Side-chain replacements in a minibinder against a Bacteroidota amidase

The target was an N-acetylmuramoyl-L-alanine amidase from Bacteroidota, possibly one domain of the full protein.

Target sequence: MTTLTKKPQKARAIKYIAIHVTATQQNTTLAALWQGWKARGFTRAGYHYLVWPDGRVEQLIDEGLISNGVANYNTPTVNVAYVGGIITGKPGDYHDTRTPQQKASLLQIVRELKGRYPGAIIQGHRDFPGVAKTCPNFNAKAEYANV

Starting minibinder: MEVRRSITVKPKGADPKEAAEELREIAKGAGVEVELDPDGYIYITFDEDKLSEEVAEKLLSKFREFRVDEDSIENLLEVIERLR

The two are predicted to dock like this:
């Protein structure tokens, strides 16, 4: 029987816990997400954690490794994304599509990450300097202010 | 909340269909899921807390044999470090 105790993940100097949306319809797949990352020349996933519409969480990249979530800020950041954000697929179709299950899972992950990295700032992708996006389609800095 | 590790590989030194079959043999009864997509990507999903060191080392050996991207190998190596 495996014990529940594990060695700490490899430390990085984490300053940010960045919240993202995949900017896809909710019925997307991991394969479709990888198509997008490959098209941008990535050999790594764009997020450490991915939260599916049913609340299921997958860790795509170990926290000790860099993911390509926030240009110019990847080194000090752990990236968490929920699947969604788009309903119709038309231009300008960006919404906070978080399901109740996704809201619960995101909160729990953010709490655990804040516990691991107490000095880290929890904020949305849009809250980083120079970012002209609506990602994650809600005010993550305000929502997680008391975490 | 259930968190599962998902590692994505594309074999560059083996046929993806054959690679997926070999990985499935390692995964059998080990709580490891293996999915091959039409573009030759293989998704390996498991609960990190239930993965045995023996299975993880076998997966690593195959990743090297199939010449998958180094980023995928590094991802698995971080898991193995916590098992040792």

All structures and effects on binding described here were computed, and none has been tested experimentally.

1. R5D replaced Arg5 in the binder's first strand, which hydrogen-bonded to target Gln59 and formed a salt bridge with target Asp62. The variant was predicted to bind far more weakly than the starting design, which remained the running best. Aspartate lost both interactions, probably being too short for one and wrongly charged for the other.

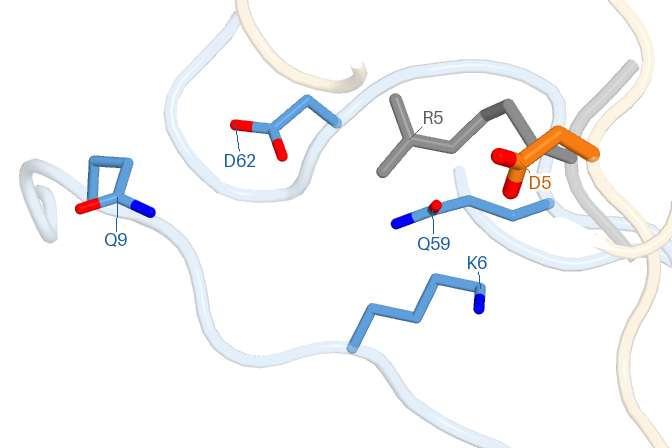
R5D near target Lys6, Gln9, Gln59 and Asp62, with the old side chain gray, the new one orange and target residues blue. The close-ups each come from a single predicted structure, whose polar contacts are dashed; the text follows the consensus of the predictions, so the two can differ.

2. R4H, E48Y, E74L and E78H came together. Binder Arg4 paired with the backbone of target Val57 and Gln59, Glu48 grazed target Gln59, and Glu74 and Glu78 formed salt bridges with target Arg44 and Lys10, respectively. The replacements were expected to lower affinity and were dropped. Leu74 reached target Leu65 and His78 hydrogen-bonded to target Asp62, perhaps too little to offset losing both bridges and that of binder Arg5.

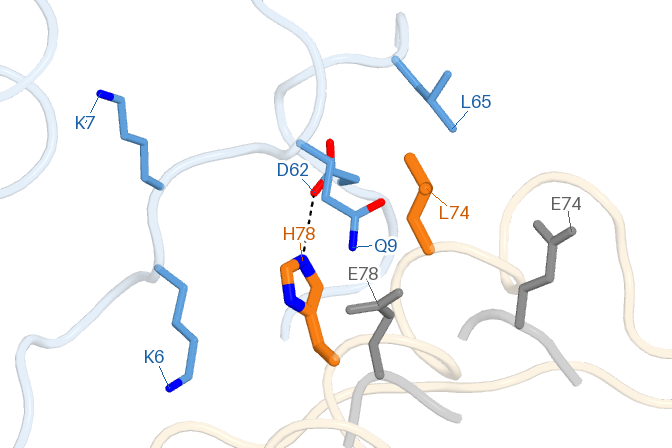
E78H and E74L near target Lys6, Lys7, Gln9, Asp62 and Leu65, with the old binder laid onto the new pose.

3. E48L changed a binder loop residue at the interface's edge, while E78D shortened Glu78, which lay in the third helix against target Lys10, Leu65 and the like-charged Asp62. Modeled binding was much looser, so neither was kept. Asp78 lost the salt bridge but stayed near target Asp62, plausibly leaving repulsion without compensation, although its effect was not isolated.

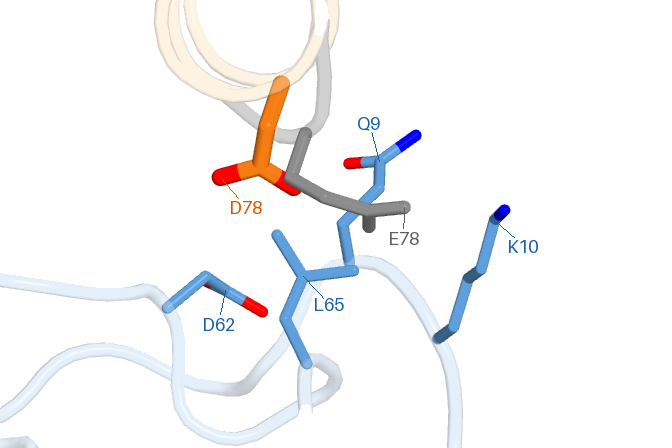
E78D near target Gln9, Lys10, Asp62 and Leu65.

4. T8S accompanied E78D, altering a first-strand threonine that hydrogen-bonded to and rested on target Trp34. This binder was predicted to fall far short of the running best. No reliable complex emerged, leaving the cost of removing threonine's methyl group unknown.

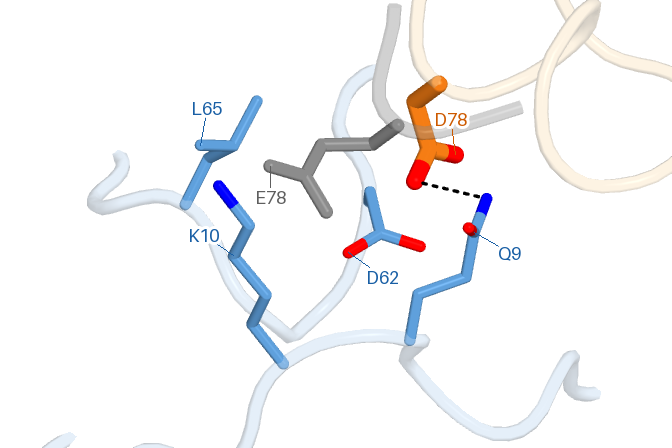
E78D with target Gln9, Lys10, Asp62 and Leu65.

5. E78L alone removed the binder charge lying between target Lys10 and Asp62. It was expected to leave affinity about intact and was not adopted. Leucine touched target Lys10, Asp62, Gly64 and Leu65, so added packing and relieved repulsion may have balanced the lost salt bridge.

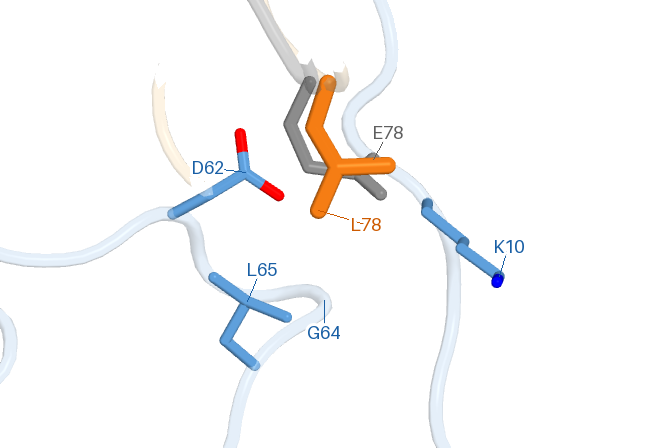
E78L among target Lys10, Asp62, Gly64 and Leu65.

6. E2F changed a binder loop residue that brushed target Val57, and N75V replaced a third-helix asparagine hydrogen-bonded to the backbone of target Leu60 and Asp62. Computed binding was far looser, and the variant was discarded. Its placement was uncertain, but valine's side chain cannot make those hydrogen bonds, which may have contributed.

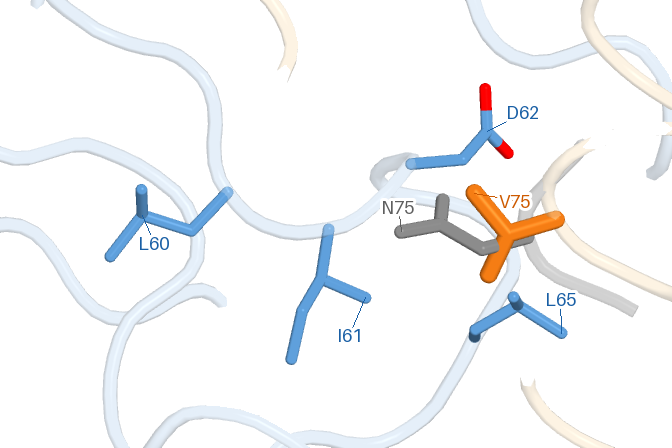
N75V near target Leu60, Ile61, Asp62 and Leu65.

7. E2K and R5E reversed two binder charges, one beside target Val57 and one paired with target Asp62. The variant was predicted to trail the running best by a wide margin. It had no dependable docked structure, though an acid at position 5 could again have been repelled by target Asp62.

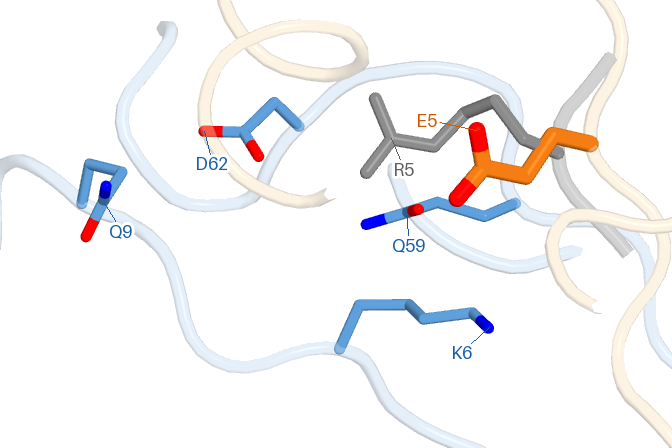
R5E near target Lys6, Gln9, Gln59 and Asp62.

8. E48Y alone replaced the binder glutamate that skimmed target Gln59. It was expected to lower affinity sharply and was rejected. Tyrosine settled against target Thr5, and binder Arg82 shifted from target Lys7 and Gln9 to the backbone of target Lys6. These changes did not explain so large a loss.

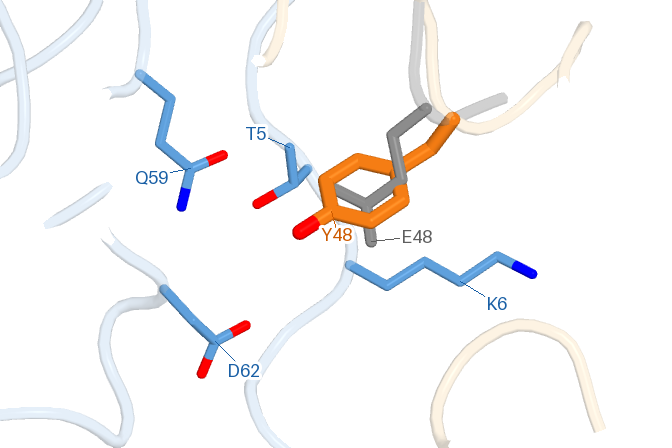
E48Y near target Thr5, Lys6, Gln59 and Asp62.

9. V3E, R5Y, S6L and D37L were combined. Binder Val3 rested on target Tyr49 and Val57, Arg5 engaged target Gln59 and Asp62, Ser6 lay along target Glu58 and Gln59, and Asp37 grazed target Ala31. Predicted binding was much looser, and all were dropped. The model could not place the binder convincingly; a charge on Val3's hydrophobic site was one possible cause.

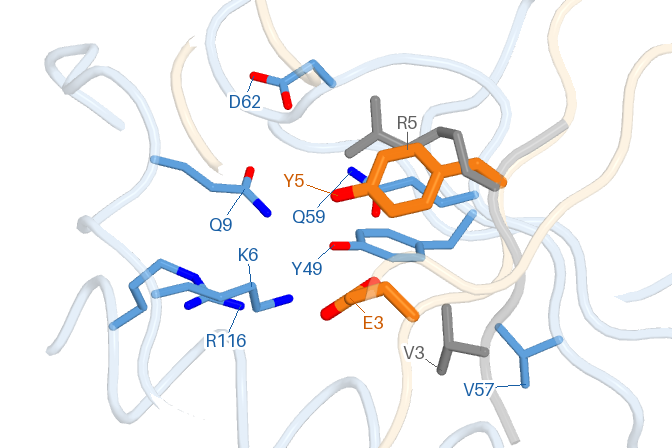
V3E and R5Y laid onto the earlier pose, near target Lys6, Gln9, Tyr49, Val57, Gln59, Asp62 and Arg116.

10. R4H alone changed the binder strand residue whose backbone paired with target Val57 and Gln59. This binder was predicted to underperform the running best. The pairing survived, so the contacts offered no clear reason.

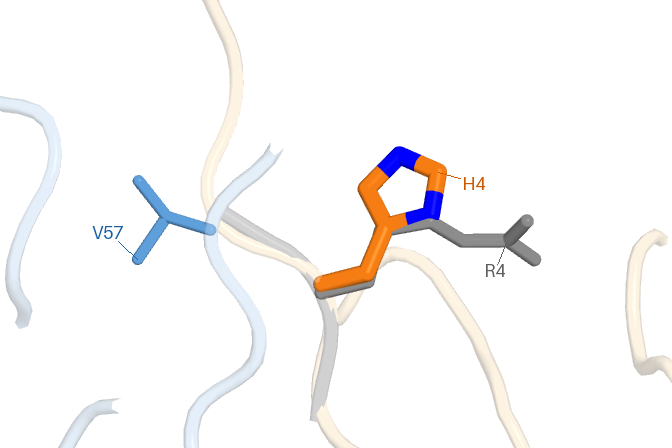
R4H beside target Val57.

11. N75K replaced the binder asparagine bonded to the backbone of target Leu60 and Asp62. It was expected to reduce affinity greatly and was discarded. No trustworthy arrangement was found. Together with the valine variant, this suggested a site needing asparagine's short amide, which can both donate and accept hydrogen bonds.

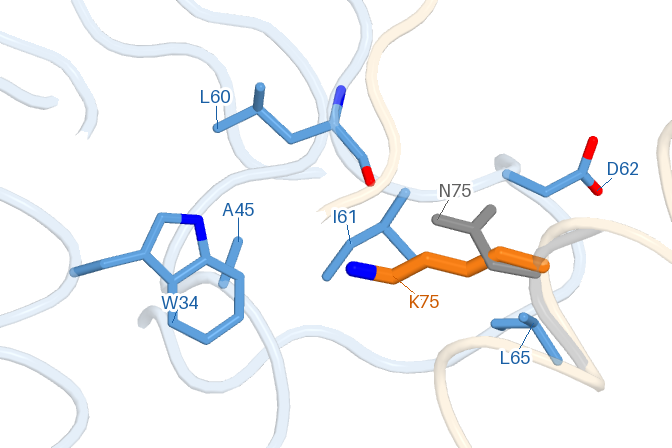
N75K laid onto the earlier pose, near target Trp34, Ala45, Leu60, Ile61, Asp62 and Leu65.

12. R4Y and R5H replaced the binder's neighboring arginines, which ran along target Val57 and Gln59, with Arg5 also reaching target Asp62. Modeled binding was looser, and the running best stood. Tyr4 gained contact with target Arg56 and His5 kept a hydrogen bond to target Gln59, but the lost bridge to target Asp62 may have mattered more.

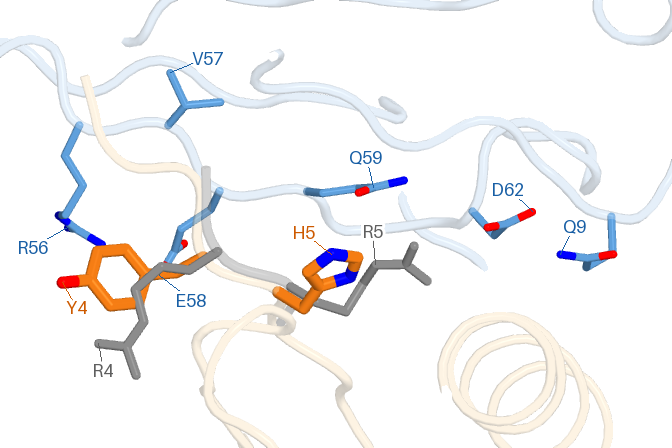
R4Y and R5H near target Gln9, Arg56, Val57, Glu58, Gln59 and Asp62.

13. M1R, D39E, E81D and R82E came together. Binder Met1 nestled against target Val57, Ser105, Gln108 and Ile109, and Asp39 hydrogen-bonded to target Gln35. Glu81 had no lasting contact, while Arg82 bridged to target Asp62. The variant was predicted to bind far less well than the running best. Its position was unresolved; charge on a partly hydrophobic patch, or another acid near target Asp62, could have hurt.

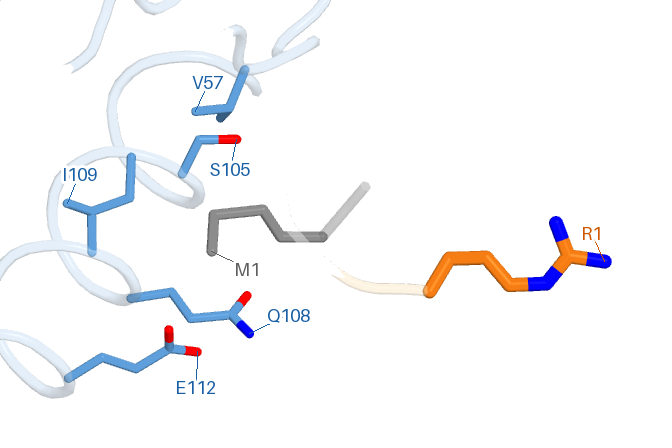
M1R laid onto the earlier pose, near target Val57, Ser105, Gln108, Ile109 and Glu112.

14. M1F, R5A, Y43Q and R82T altered the binder methionine on target Val57 and Ile109, both arginines paired with target Asp62, and a third-strand tyrosine covering target Leu30, Ala31 and Trp34. They were expected to lower affinity and were not kept. Phe1 retained methionine's contacts, but Gln43 touched only target Leu30 and both salt bridges vanished, losses that probably contributed.

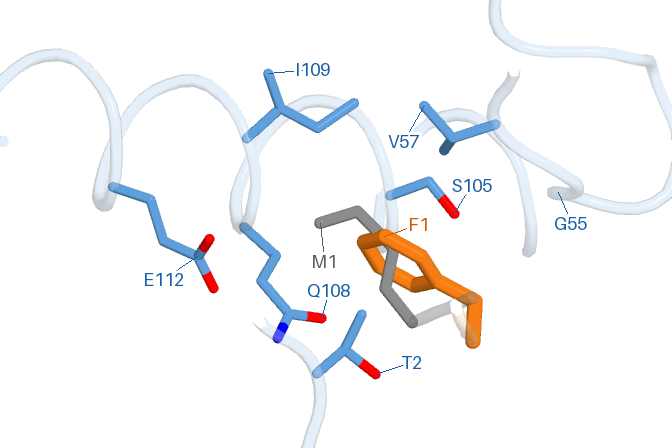
M1F near target Thr2, Gly55, Val57, Ser105, Gln108, Ile109 and Glu112.

15. E78D was paired with R84W, changing the binder glutamate beside target Lys10 and Asp62 and the terminal arginine that brushed target Lys7. Computed binding was far looser, so both were dropped. No credible pose emerged. Every Asp78 variant had fared badly, though always with a second replacement.

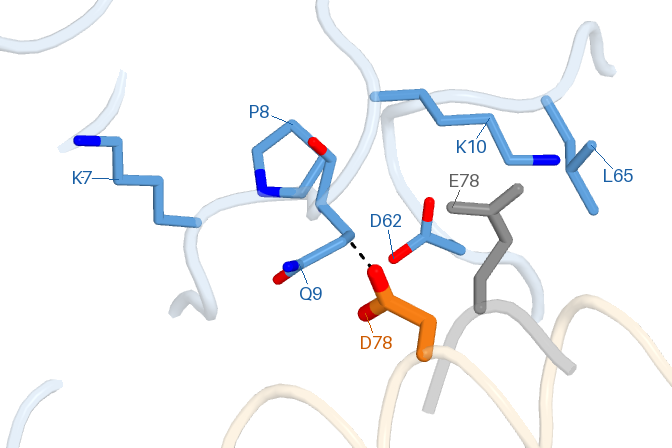
E78D near target Lys7, Pro8, Gln9, Lys10, Asp62 and Leu65.

16. E78A trimmed the binder glutamate touching target Lys10, Asp62 and Leu65 to a methyl group. The variant was predicted to outbind the running best and took its place. Alanine touched only target Asp62. Removing repulsion probably helped, and since neutral leucine had merely broken even, small size or alanine's preference for helices may also have counted.

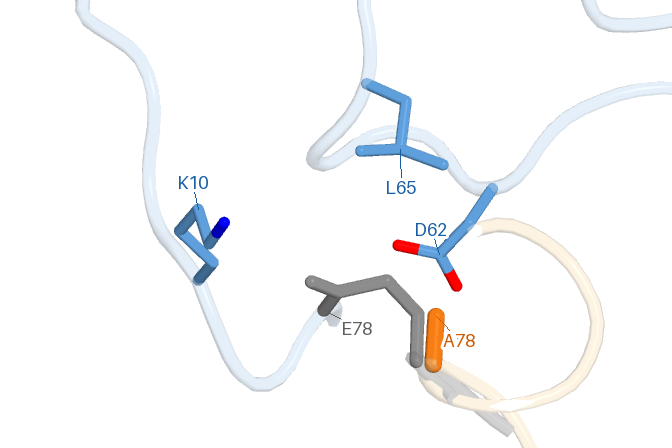
E78A near target Lys10, Asp62 and Leu65.

17. Y43H and D71S were added to the E78A binder. Its Tyr43 covered target Leu30, Ala31 and Trp34, while Asp71, in the third helix, hydrogen-bonded to target Thr43 and bridged to target Arg44. The pair was expected to raise affinity and was carried forward. His43 retained target Leu30 and Trp34, Ser71 bonded to the backbone of target Thr43, and binder Tyr41 gained contact with target Trp34. Smaller side chains may have allowed a closer fit, but neither was tried alone.

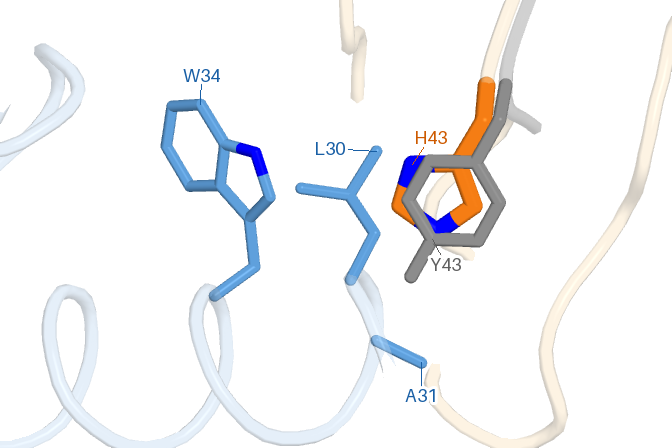
Y43H against target Leu30, Ala31 and Trp34.

18. E2K, S6T, D39G and R82H followed. Binder Glu2 grazed target Val57, Ser6 lay along target Glu58 and Gln59, Asp39 bonded to target Gln35, and Arg82 touched target Lys6 and bridged to target Asp62. Predicted binding was tighter, making this the running best. Thr6 added a hydrogen bond to target Glu58, and His82 bonded to target Lys6 and Asp62 while touching target Pro8. Lys2 and Gly39 made little contact, but binder Val3 and Arg5 gained bonds to target Thr3 and Thr5, respectively. A better grip on the target's N-terminal loop may explain the shared gain.

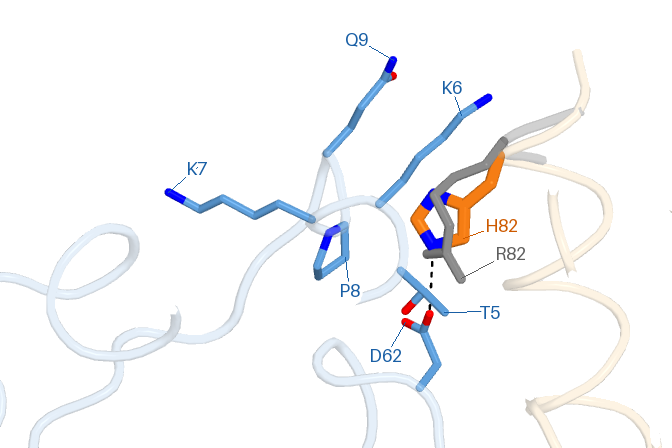
R82H near target Thr5, Lys6, Lys7, Pro8, Gln9 and Asp62.

19. R4M and R5A replaced binder Arg4, paired with the backbone of target Val57 and Gln59, and Arg5, which now engaged target Thr5, Gln59 and Asp62. The variant was predicted to underperform the running best. Met4 preserved the pairing, but Ala5 lost the hydrogen bond and salt bridge, a likely contributor.

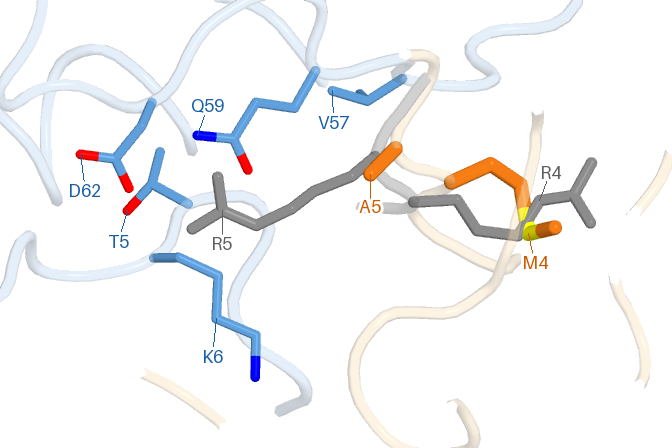
R4M and R5A near target Thr5, Lys6, Val57, Gln59 and Asp62.

The best design was variant 18, carrying E2K, S6T, D39G, Y43H, D71S, E78A and R82H. It had a confidently modeled interface and was predicted to bind far better than the starting design.

Final sequence: MKVRRTITVKPKGADPKEAAEELREIAKGAGVEVELDPGGYIHITFDEDKLSEEVAEKLLSKFREFRVDESSIENLLAVIEHLR

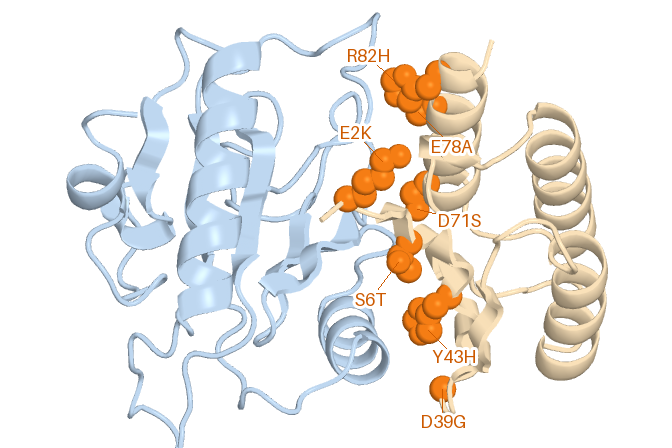
The final complex, with the target pale blue, the binder pale orange and side chains that differ from the start as orange spheres.

The predictions favored a binder whose first strand paired with target Val57 and Gln59, with arginine retained at positions 4 and 5 and hydrophobic Val3 on target Tyr49 and Val57. Around target Asp62, they favored Arg5's positive charge, Asn75's amide and a small, neutral residue at 78. Binder Thr8 and the rings at 41 and 43 covered target Trp34. Hydrogen-bonding Thr6, Ser71 and His82, like His43, were supported only in combinations.

The models disfavored acids facing target Asp62, replacing binder Asn75 and putting bulky hydrophobic residues at 48. A salt bridge was not always worth keeping: those at binder positions 71, 78 and 82 were all given up as predicted affinity rose, whereas every variant that replaced Arg5 fell behind.